# Fitting a nanobody to an ABM domain-containing protein

The target is an ABM domain-containing protein from Bacillales, possibly just one domain of it, and the binder is a 120-residue nanobody. Every structure and outcome here is a computational prediction, and none comes from an assay.

Target sequence: MMKLQVALFNWLQIHIVSEQRPDDGAAKETVQFFETILKEDHQLTSFEACLDGSDERYVITYWRDEEMSTEVFDREDAERLWQDIEANPKYNE

Starting nanobody: QVQLQESGGGLVQPGGSLRLSCAASGSISIFILMGWYRQDPGKGRELVALIVLRDSTYYAGSVKGRFTISRDNAKNTVYLEMSSLKPEDTAVYYCNAKSFRRKPGDNNFWGQGTQVTVSS

Co-folded model of the target and the binder:
Amino acid sequence: MMKLQVALFNWLQIHIVSEQRPDDGAAKETVQFFETILKEDHQLTSFEACLDGSDERYVITYWRDEEMSTEVFDREDAERLWQDIEANPKYNE
Amino acid sequence: QVQLQESGGGLVQPGGSLRLSCAASGSISIFILMGWYRQDPGKGRELVALIVLRDSTYYAGSVKGRFTISRDNAKNTVYLEMSSLKPEDTAVYYCNAKSFRRKPGDNNFWGQGTQVTVSS
């Protein structure tokens, strides 16, 4: 079973890609894959991500039933996957 | 096109080790997921191990601590190091990979399978 922090980071990375590439069906399917892991393996009921006030970190707010928690990831780390895809034009063909 | 080619299967005694390899050919160098599934005759494929995005790993409970997945991004190859093998690990092992694509089409690739047999 994937640890929660790892699942959240993977979800965040692909969520960013899917937001930047709304027509990429594979990215969308992969977001759904990680969302299933978060919901079924970790019993999360909802979760969302936003940049913090410095625009240098992503904050994920998530709920397990009534309990709210947060997890924080460096923006540069979270966006690196998208930047790698953007730099390689064959993924736009 | 993407093609996955598996190798490294074979016959091994209980307690033995094997290393499976899956080389991805084609122009795609970034995969969302790469991993290994296994299948007994007449059953569905069971997830064994994944390497997610760059280096995050996941293992089925039955193999955790005994199997290690890794990848070599320069060779576009994923490996499964199997140790402490048991007869219940006997199966056909399949490599799987998913890629990014804007165009509609196949984004999910499977290898041909490689037989692993653990028997005395």
């Amino acid at each position: 079973m994937m640890k929660l922090q790892v699942a959240l980071f993977n979800w965040l990375q692909i969520h960013i890609v899917s937001e930047q590439r709304p027509d990429d069906g594979a990215a969308k399917e992969t977001v759904q894959f990680f969302e299933t892991i978060l919901k079924e393996d970790h019993q999360l009921t909802s979760f969302e991500a936003c940049l913090d006030g410095s625009d240098e970190r992503y904050v994920i707010t998530y709920w397990r039933d009534e309990e709210m928690s947060t997890e924080v990831f460096d923006r540069e780390d979270a966006e690196r996957l998208w930047q790698d895809i953007e730099a390689n034009p064959k993924y736009n063909e | 096109q993407v093609q996955l080619q598996e190798s490294g299967g074979g016959l091994v005694q209980p307690g033995g080790s094997l290393r499976l390899s899956c080389a991805a050919s084609g122009s795609i160098s970034i995969f969302i997921l790469m991993g290994w599934y296994r299948q007994d005759p007449g059953k569905g494929r069971e997830l064994v191990a994944l390497i997610v995005l760059r280096d995050s790993t996941y293992y089925a409970g039955s193999v955790k601590g005994r199997f290690t997945i890794s990848r070599d991004n320069a060779k576009n190859t994923v490996y499964l190091e199997m140790s402490s093998l048991k007869p219940e690990d006997t199966a056909v092992y399949y490599c799987n990979a998913k890629s990014f694509r804007r165009k509609p089409g196949d984004n999910n690739f499977w290898g041909q399978g490689t037989q692993v047999t653990v028997s005395s």

Residues are numbered sequentially along each chain, not by an antibody scheme. The starting design meets a largely helical surface with all three binding loops. CDR1 lies against target Tyr91, Ala26 and Thr30. CDR2 covers target Phe33 and Phe34 and forms a salt bridge with Asp84. In CDR3, Phe100 nestles among target Ile14, Val17, Ala27, Leu81 and Ile85, while Arg102 pairs with target Asp23.

Each variant is made from, and compared with, the best design so far, called the parent. All edits are to the nanobody.

## CDR2 and the flank of CDR3

The first variant changes Arg54 to Pro and Tyr59 to Gln, both in CDR2, and comes out behind in the prediction. Arg54 supplies the salt bridge to target Asp84, while Tyr59 has no stable contact. Proline removes the charge and constrains the backbone, but the variant cannot be placed reliably, so the cause is uncertain.

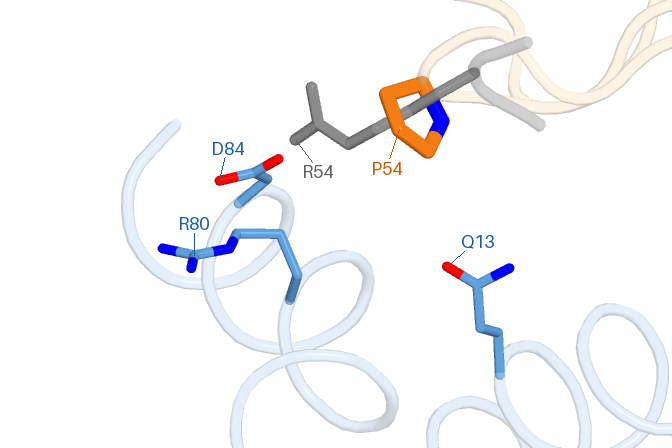
Arg54 to Pro near target Gln13, Arg80 and Asp84, with the old side chain gray, the new one orange and target residues blue. These views use one predicted model apiece and draw its polar contacts as dashes; the description keeps to bonds found in a majority of the models.

With Val52 to Ile in CDR2 and Asn107 to Tyr in CDR3, predicted binding is improved. Val52 reaches target Phe34, and the longer isoleucine adds Phe33. Where Asn107 only grazes target Ala26, tyrosine lies over Gly25, Ala26 and Glu29 and hydrogen bonds to the glutamate. Either gain could contribute, and both edits enter the parent.

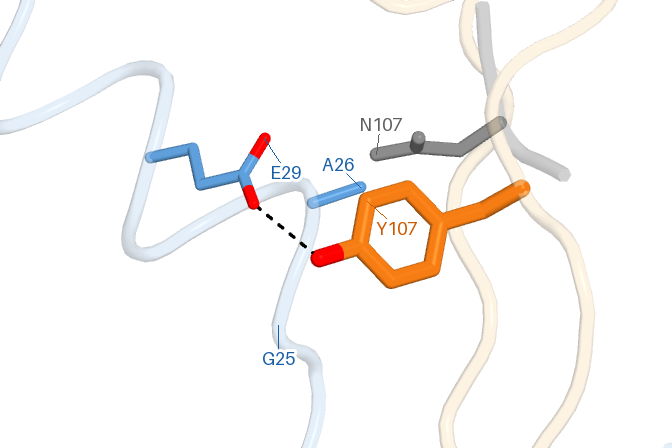
Asn107 to Tyr beside target Gly25, Ala26 and Glu29.

Ser56 to Thr, alone in CDR2, is superior by the score and is carried forward. Threonine keeps serine's hydrogen bond to target Asn10 and adds packing against Asn10 and Met2. Its extra methyl group probably fills space without sacrificing the useful hydroxyl.

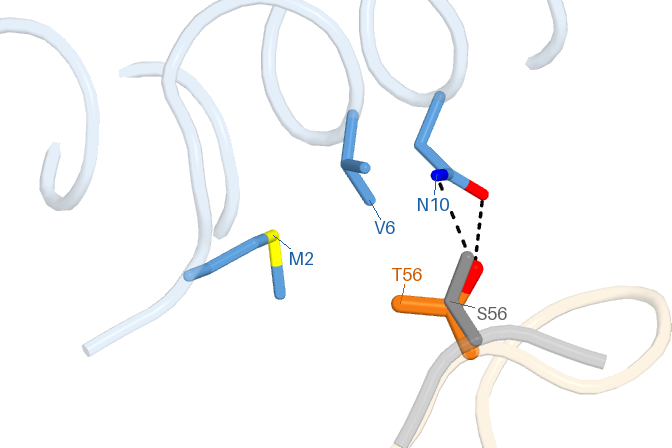
Ser56 to Thr with target Met2, Val6 and Asn10.

## The hydrophobic center and its rim

Changing Ile28 to Glu in CDR1 and Phe100 to His reduces predicted binding. Position 28 only skims target Lys90 either way. Histidine gains a hydrogen bond to target Asp24 and holds Ile85 and Tyr91, but loses phenylalanine's contacts with Ile14, Val17 and Leu81. A polar ring seems a poor match for this greasy pocket, though the edits are not separated.

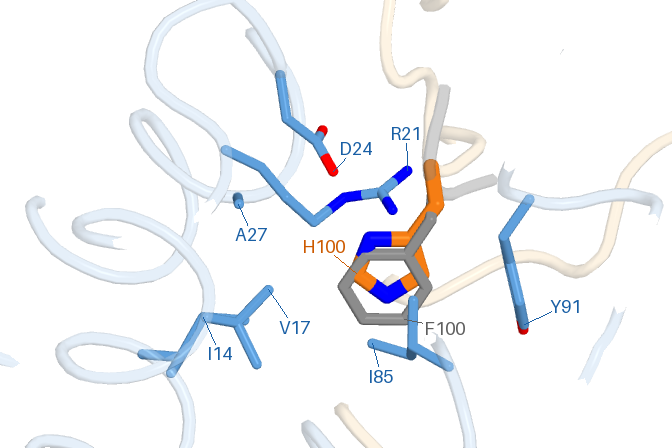
Phe100 to His among target Ile14, Val17, Arg21, Asp24, Ala27, Ile85 and Tyr91.

Leu53 to Asp, in CDR2, falls far behind in the prediction. Leucine rests against target Asn10, Ile14 and Leu81, whereas aspartate merely brushes Leu81, and the nanobody's Ile32 loses contacts too. The likely cost is putting a short, charged side chain, which prefers water, on a mostly nonpolar patch.

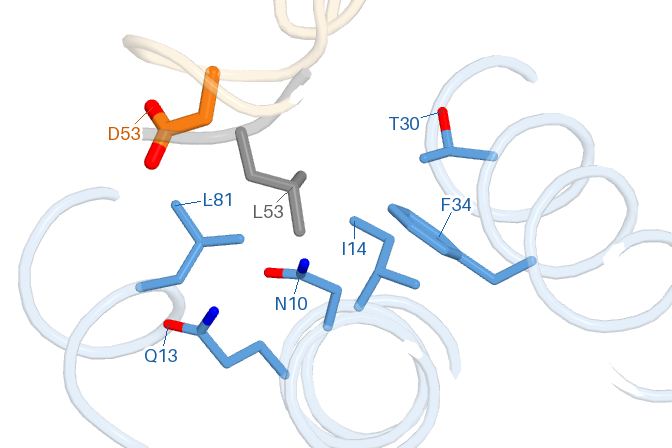
Leu53 to Asp with target Asn10, Gln13, Ile14, Thr30, Phe34 and Leu81.

Tyr107 to Leu is greatly inferior by the score. Leucine keeps none of the contacts with target Gly25, Ala26 and Glu29, including the hydrogen bond. Since this is the only edit, hydrophobicity alone appears insufficient here: the site seems to want tyrosine's flat ring, its hydroxyl, or both.

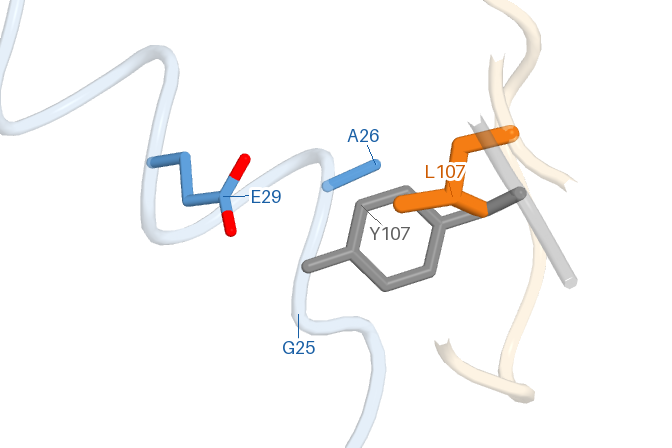
Tyr107 to Leu beside target Gly25, Ala26 and Glu29.

The variant with Leu53 to Phe and Arg102 to Tyr comes out behind in the prediction. Phenylalanine keeps leucine's partners and adds target Thr30 and Phe34, but the nanobody's Ile32 loses its hold on Ile14, Ala27 and Thr30. Tyr102 avoids arginine's like-charge approach to target Arg21, yet gives up a salt bridge to Glu86 and a hydrogen bond to Asn92. Crowding or lost polar bonds could be responsible.

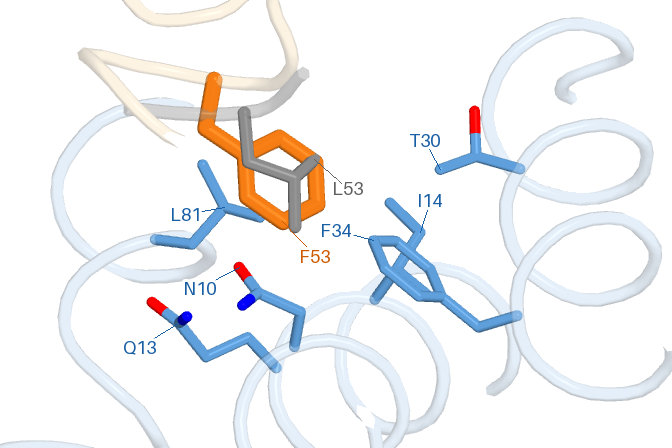
Leu53 to Phe with target Asn10, Gln13, Ile14, Thr30, Phe34 and Leu81.

## Around the target's Gly25 to Phe34 helix

Pairing Ile52 to Arg with Tyr107 to Phe sharply reduces predicted binding. No dependable binding arrangement emerges. A charge replaces the residue that covers target Phe33 and Phe34, and the hydroxyl that bonds to Glu29 disappears, so the hydroxyl's own worth remains unknown.

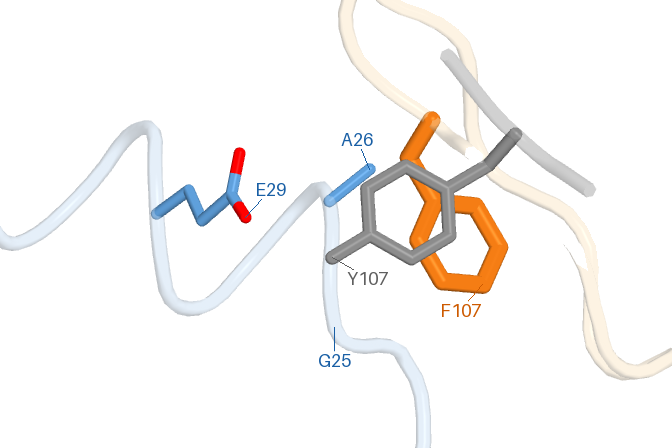
Tyr107 to Phe beside target Gly25, Ala26 and Glu29.

Ile30 to Lys in CDR1, together with Tyr107 to Asn, is inferior by the score. Lysine keeps isoleucine's contact with target Tyr91 and adds Lys90, a like charge. Asparagine only grazes target Gly25 and Ala26 and drops the Glu29 bond, which plausibly explains some of the decline.

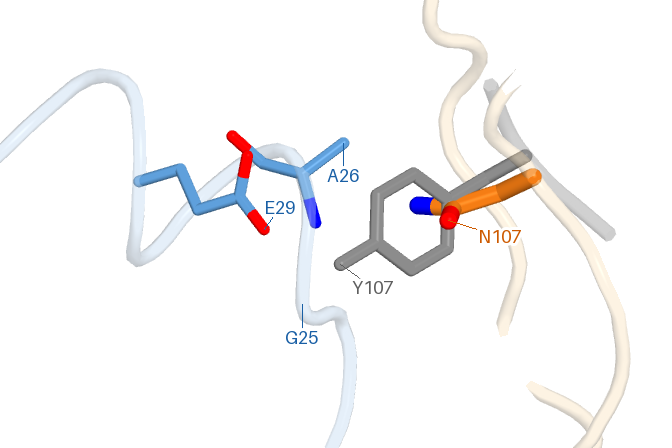
Tyr107 to Asn near target Gly25, Ala26 and Glu29.

Reverting Ile52 to Val and Tyr107 to Asn leaves the design well behind in the prediction. Valine loses target Phe33, and asparagine retains just a faint touch on Ala26. This supports the earlier pair of edits, now with Thr56 present, without dividing the credit.

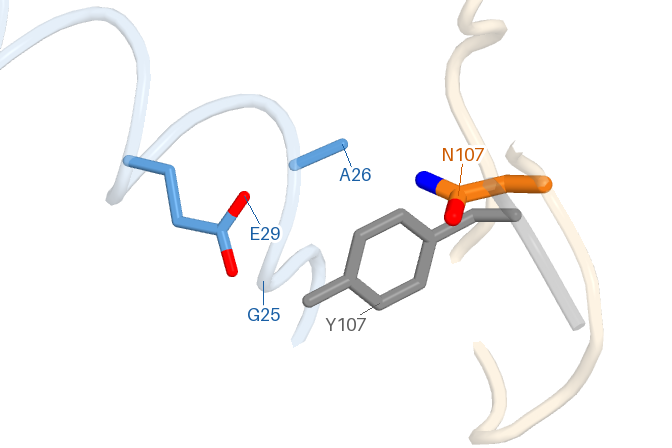
The Tyr107 to Asn reversion with target Gly25, Ala26 and Glu29.

## CDR1 and the neighboring loops

Predicted binding is improved by Ile32 to Leu in CDR1 with Arg101 to Lys in CDR3, and both are kept. Position 32 shifts from target Ile14, Ala26, Ala27 and Thr30 to Ile85 and Tyr91, while the nanobody's Phe100 picks up target Asp24 and Ala27. Position 101 hydrogen bonds to target Asp24 through its backbone either way. The differently branched leucine may let the center settle better, but its effect is not isolated.

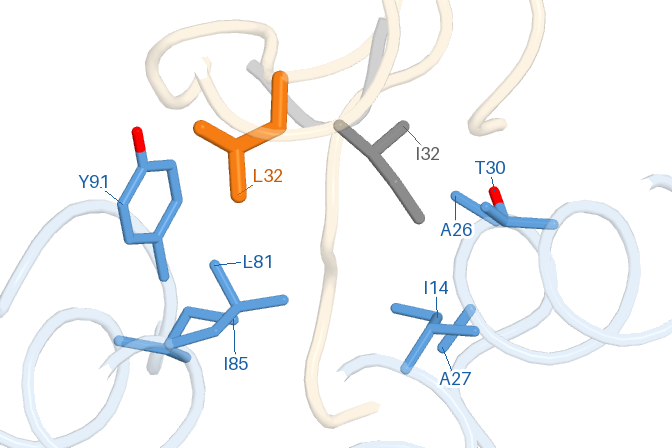
Ile32 to Leu among target Ile14, Ala26, Ala27, Thr30, Leu81, Ile85 and Tyr91.

Tyr58 to Lys in CDR2 with Pro104 to Leu in CDR3 is far inferior by the score. Tyrosine covers target Phe33 and Ile37, but lysine reaches only Phe33. Leucine loses proline's contact with target Asp23, and the nanobody's Leu50 and Leu53 also shed hydrophobic contacts. Losing an aromatic cover or a loop-stiffening proline could each unsettle the fit.

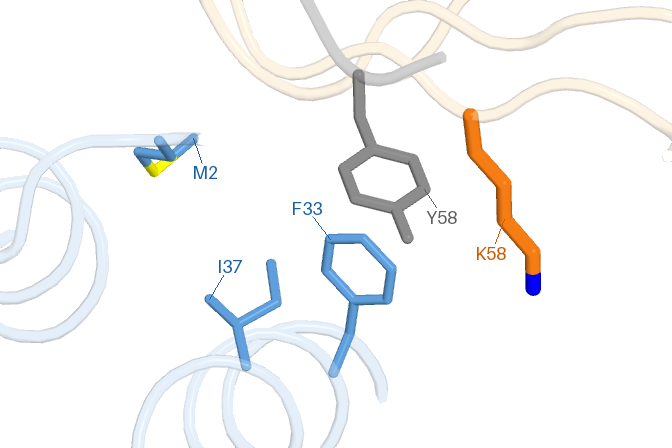
Tyr58 to Lys with target Met2, Phe33 and Ile37.

Leu32 to His plus Phe100 to Val comes out far behind in the prediction. The model finds no trustworthy placement. Both parent residues lie against target Ile85 and Tyr91, so making one polar and the other smaller probably undermines their shared core.

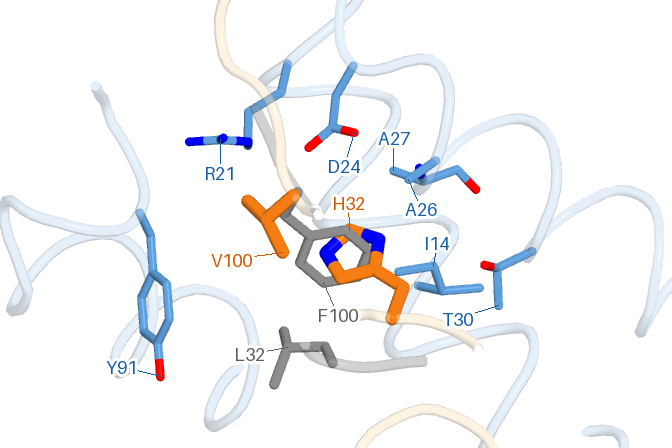
Phe100 to Val and Leu32 to His with target Ile14, Arg21, Asp24, Ala26, Ala27, Thr30 and Tyr91.

With Leu32 to Ile and Arg54 to Lys, predicted binding is essentially unchanged, and the parent stays. Isoleucine returns to target Ile14, Ala26, Ala27 and Thr30, while lysine fails to maintain the Asp84 salt bridge. Unless the effects cancel, neither leucine specifically nor that bridge appears essential.

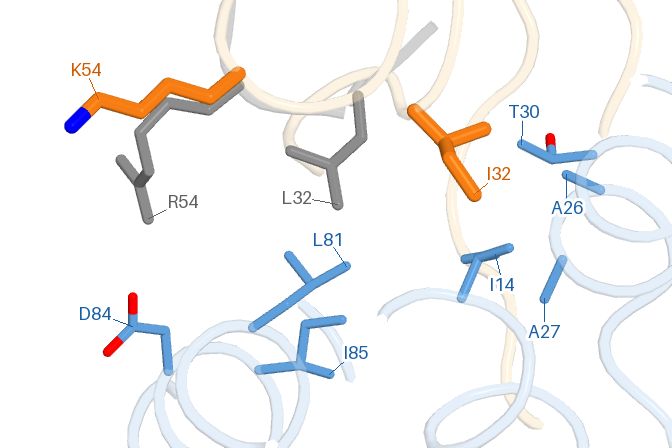
Leu32 to Ile and Arg54 to Lys with target Ile14, Ala26, Ala27, Thr30, Leu81, Asp84 and Ile85.

## Polar contacts at the edges

Thr56 to Val with Tyr107 to Asn greatly reduces predicted binding. The variant's position on the target is unresolved. Valine has threonine's shape but cannot make its hydrogen bond to target Asn10, and the ring beside Glu29 is gone as well, so either loss may matter.

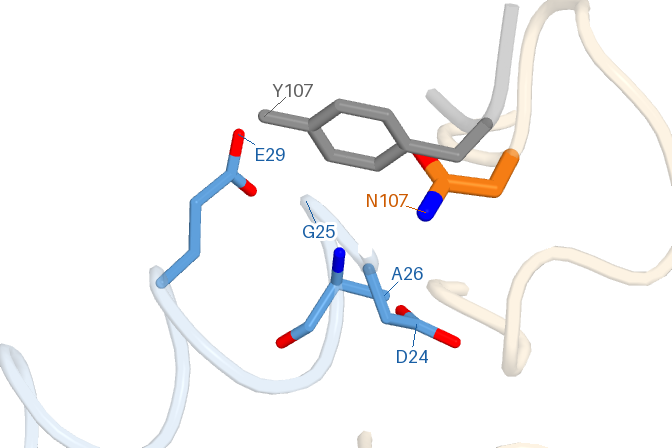
Tyr107 to Asn alongside target Asp24, Gly25, Ala26 and Glu29.

Changing both Arg54 to Thr and Tyr107 to Thr is much inferior by the score. Again no reliable complex is modelled. Threonine is probably too short to replace either arginine's reach to target Asp84 or tyrosine's to Glu29.

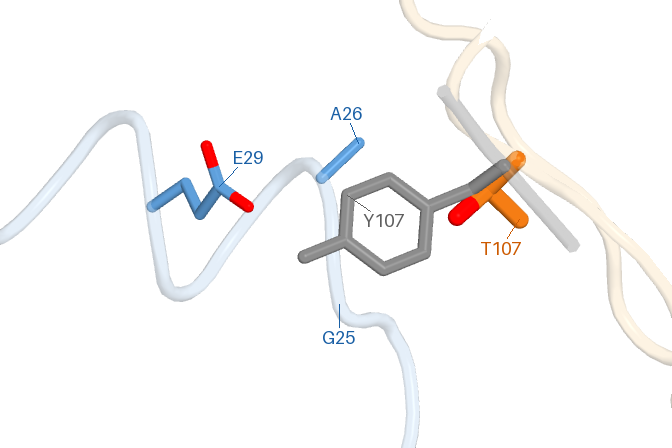
Tyr107 to Thr, with the variant laid onto the parent's pose, near target Gly25, Ala26 and Glu29.

Ser29 to Leu and Leu32 to Arg, both in CDR1, put the design far behind in the prediction. Its docking is too uncertain to read new contacts. In the parent, Ser29 meets target Lys90 and Leu32 meets Ile85 and Tyr91. A long, charged arginine at that nonpolar spot is a plausible problem, though added bulk at 29 may contribute.

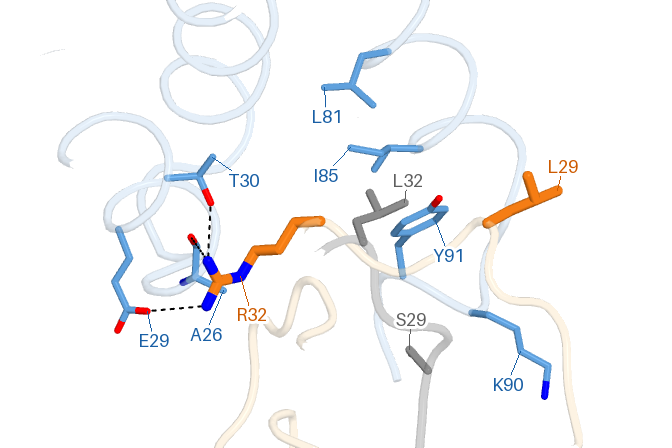
Leu32 to Arg and Ser29 to Leu with target Ala26, Glu29, Thr30, Leu81, Ile85, Lys90 and Tyr91.

Thr57 to Ile in CDR2 with Ser99 to Arg in CDR3 comes out ahead in the prediction and becomes the parent. Position 57 goes from brushing target Met2 to no stable contact. Serine only skims target Ala26, but arginine forms a salt bridge with Glu93 and a hydrogen bond to the Lys90 backbone. These bonds offer a possible explanation, though neither edit is tested alone.

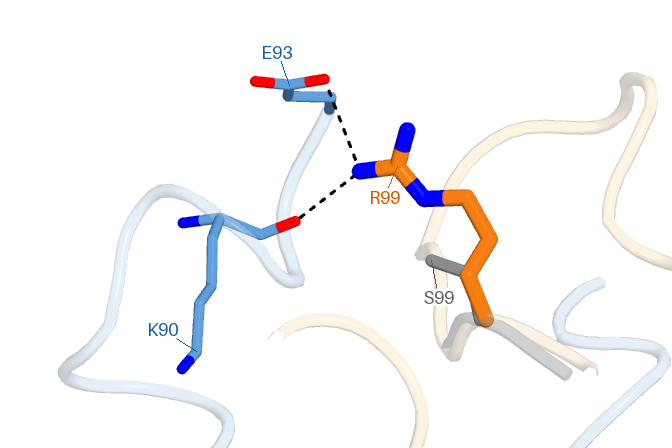
Ser99 to Arg with target Lys90 and Glu93.

Leu33 to Ser in CDR1 with Lys103 to Gly in CDR3 is superior by the score, and both are retained. Serine gives up a marginal contact with target Thr30, which the nanobody's Leu32 and Ile52 now reach. Position 103 trades its contacts with target Glu93 for backbone hydrogen bonds to Asp23. The smaller side chains may let the loops reseat, with glycine adding flexibility.

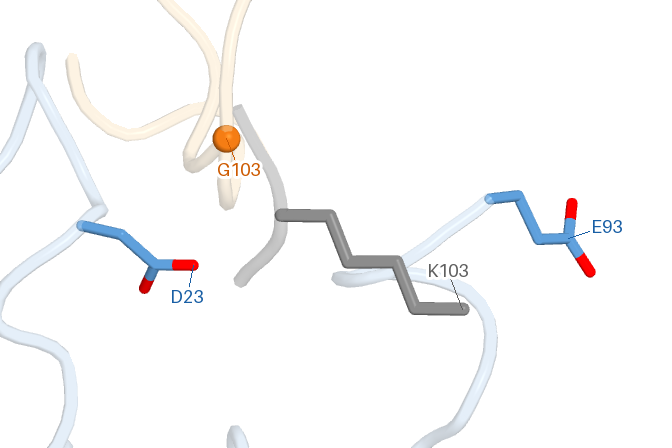
Lys103 to Gly with target Asp23 and Glu93.

## What this target wants

That last variant is the best overall, far ahead of the start in the prediction and with a confidently modelled interface. It carries Leu32, Ser33, Ile52, Thr56, Ile57, Arg99, Lys101, Gly103 and Tyr107 as its edits.

Final nanobody: QVQLQESGGGLVQPGGSLRLSCAASGSISIFLSMGWYRQDPGKGRELVALIILRDTIYYAGSVKGRFTISRDNAKNTVYLEMSSLKPEDTAVYYCNAKRFKRGPGDYNFWGQGTQVTVSS

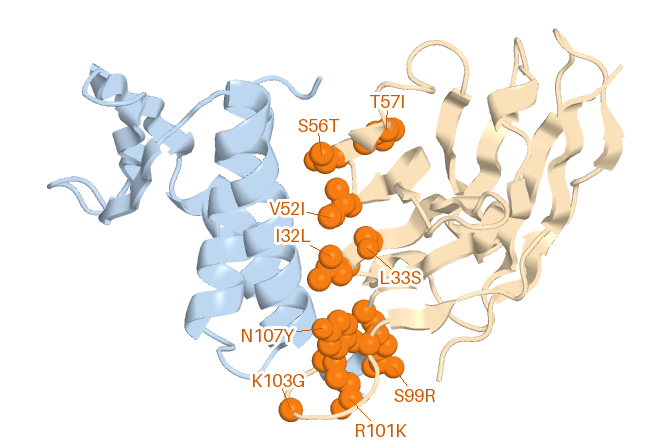
The final complex, with the target pale blue, the nanobody pale orange and side chains that differ from the start as orange spheres.

The predictions favor a hydrophobic center: Phe100 in the pocket lined by target Ile14, Val17, Leu81, Ile85 and Tyr91, supported by Leu53 and by leucine or isoleucine at 32. The nanobody's Leu47, Leu50, Ile52 and Tyr58 cover the patch around target Phe33.

At the rim, they favor side chains that both pack and hydrogen bond: Tyr107 at target Glu29 and Thr56 at target Asn10. Along with Leu53, these have the support of single edits. Basic residues at 54, 98 and 102 pair with target Asp84, Glu29 and Asp23, and Gly103 bonds to Asp23 through its backbone, but their individual value is less certain. So is that of Arg99, whose salt bridge is not among the final contacts.

The predictions argue most clearly against aspartate at 53 and against replacing Tyr107. Paired edits also caution against charged or polar residues at 32, 52 and 100, shrinking Phe100, and removing Tyr58 together with Pro104.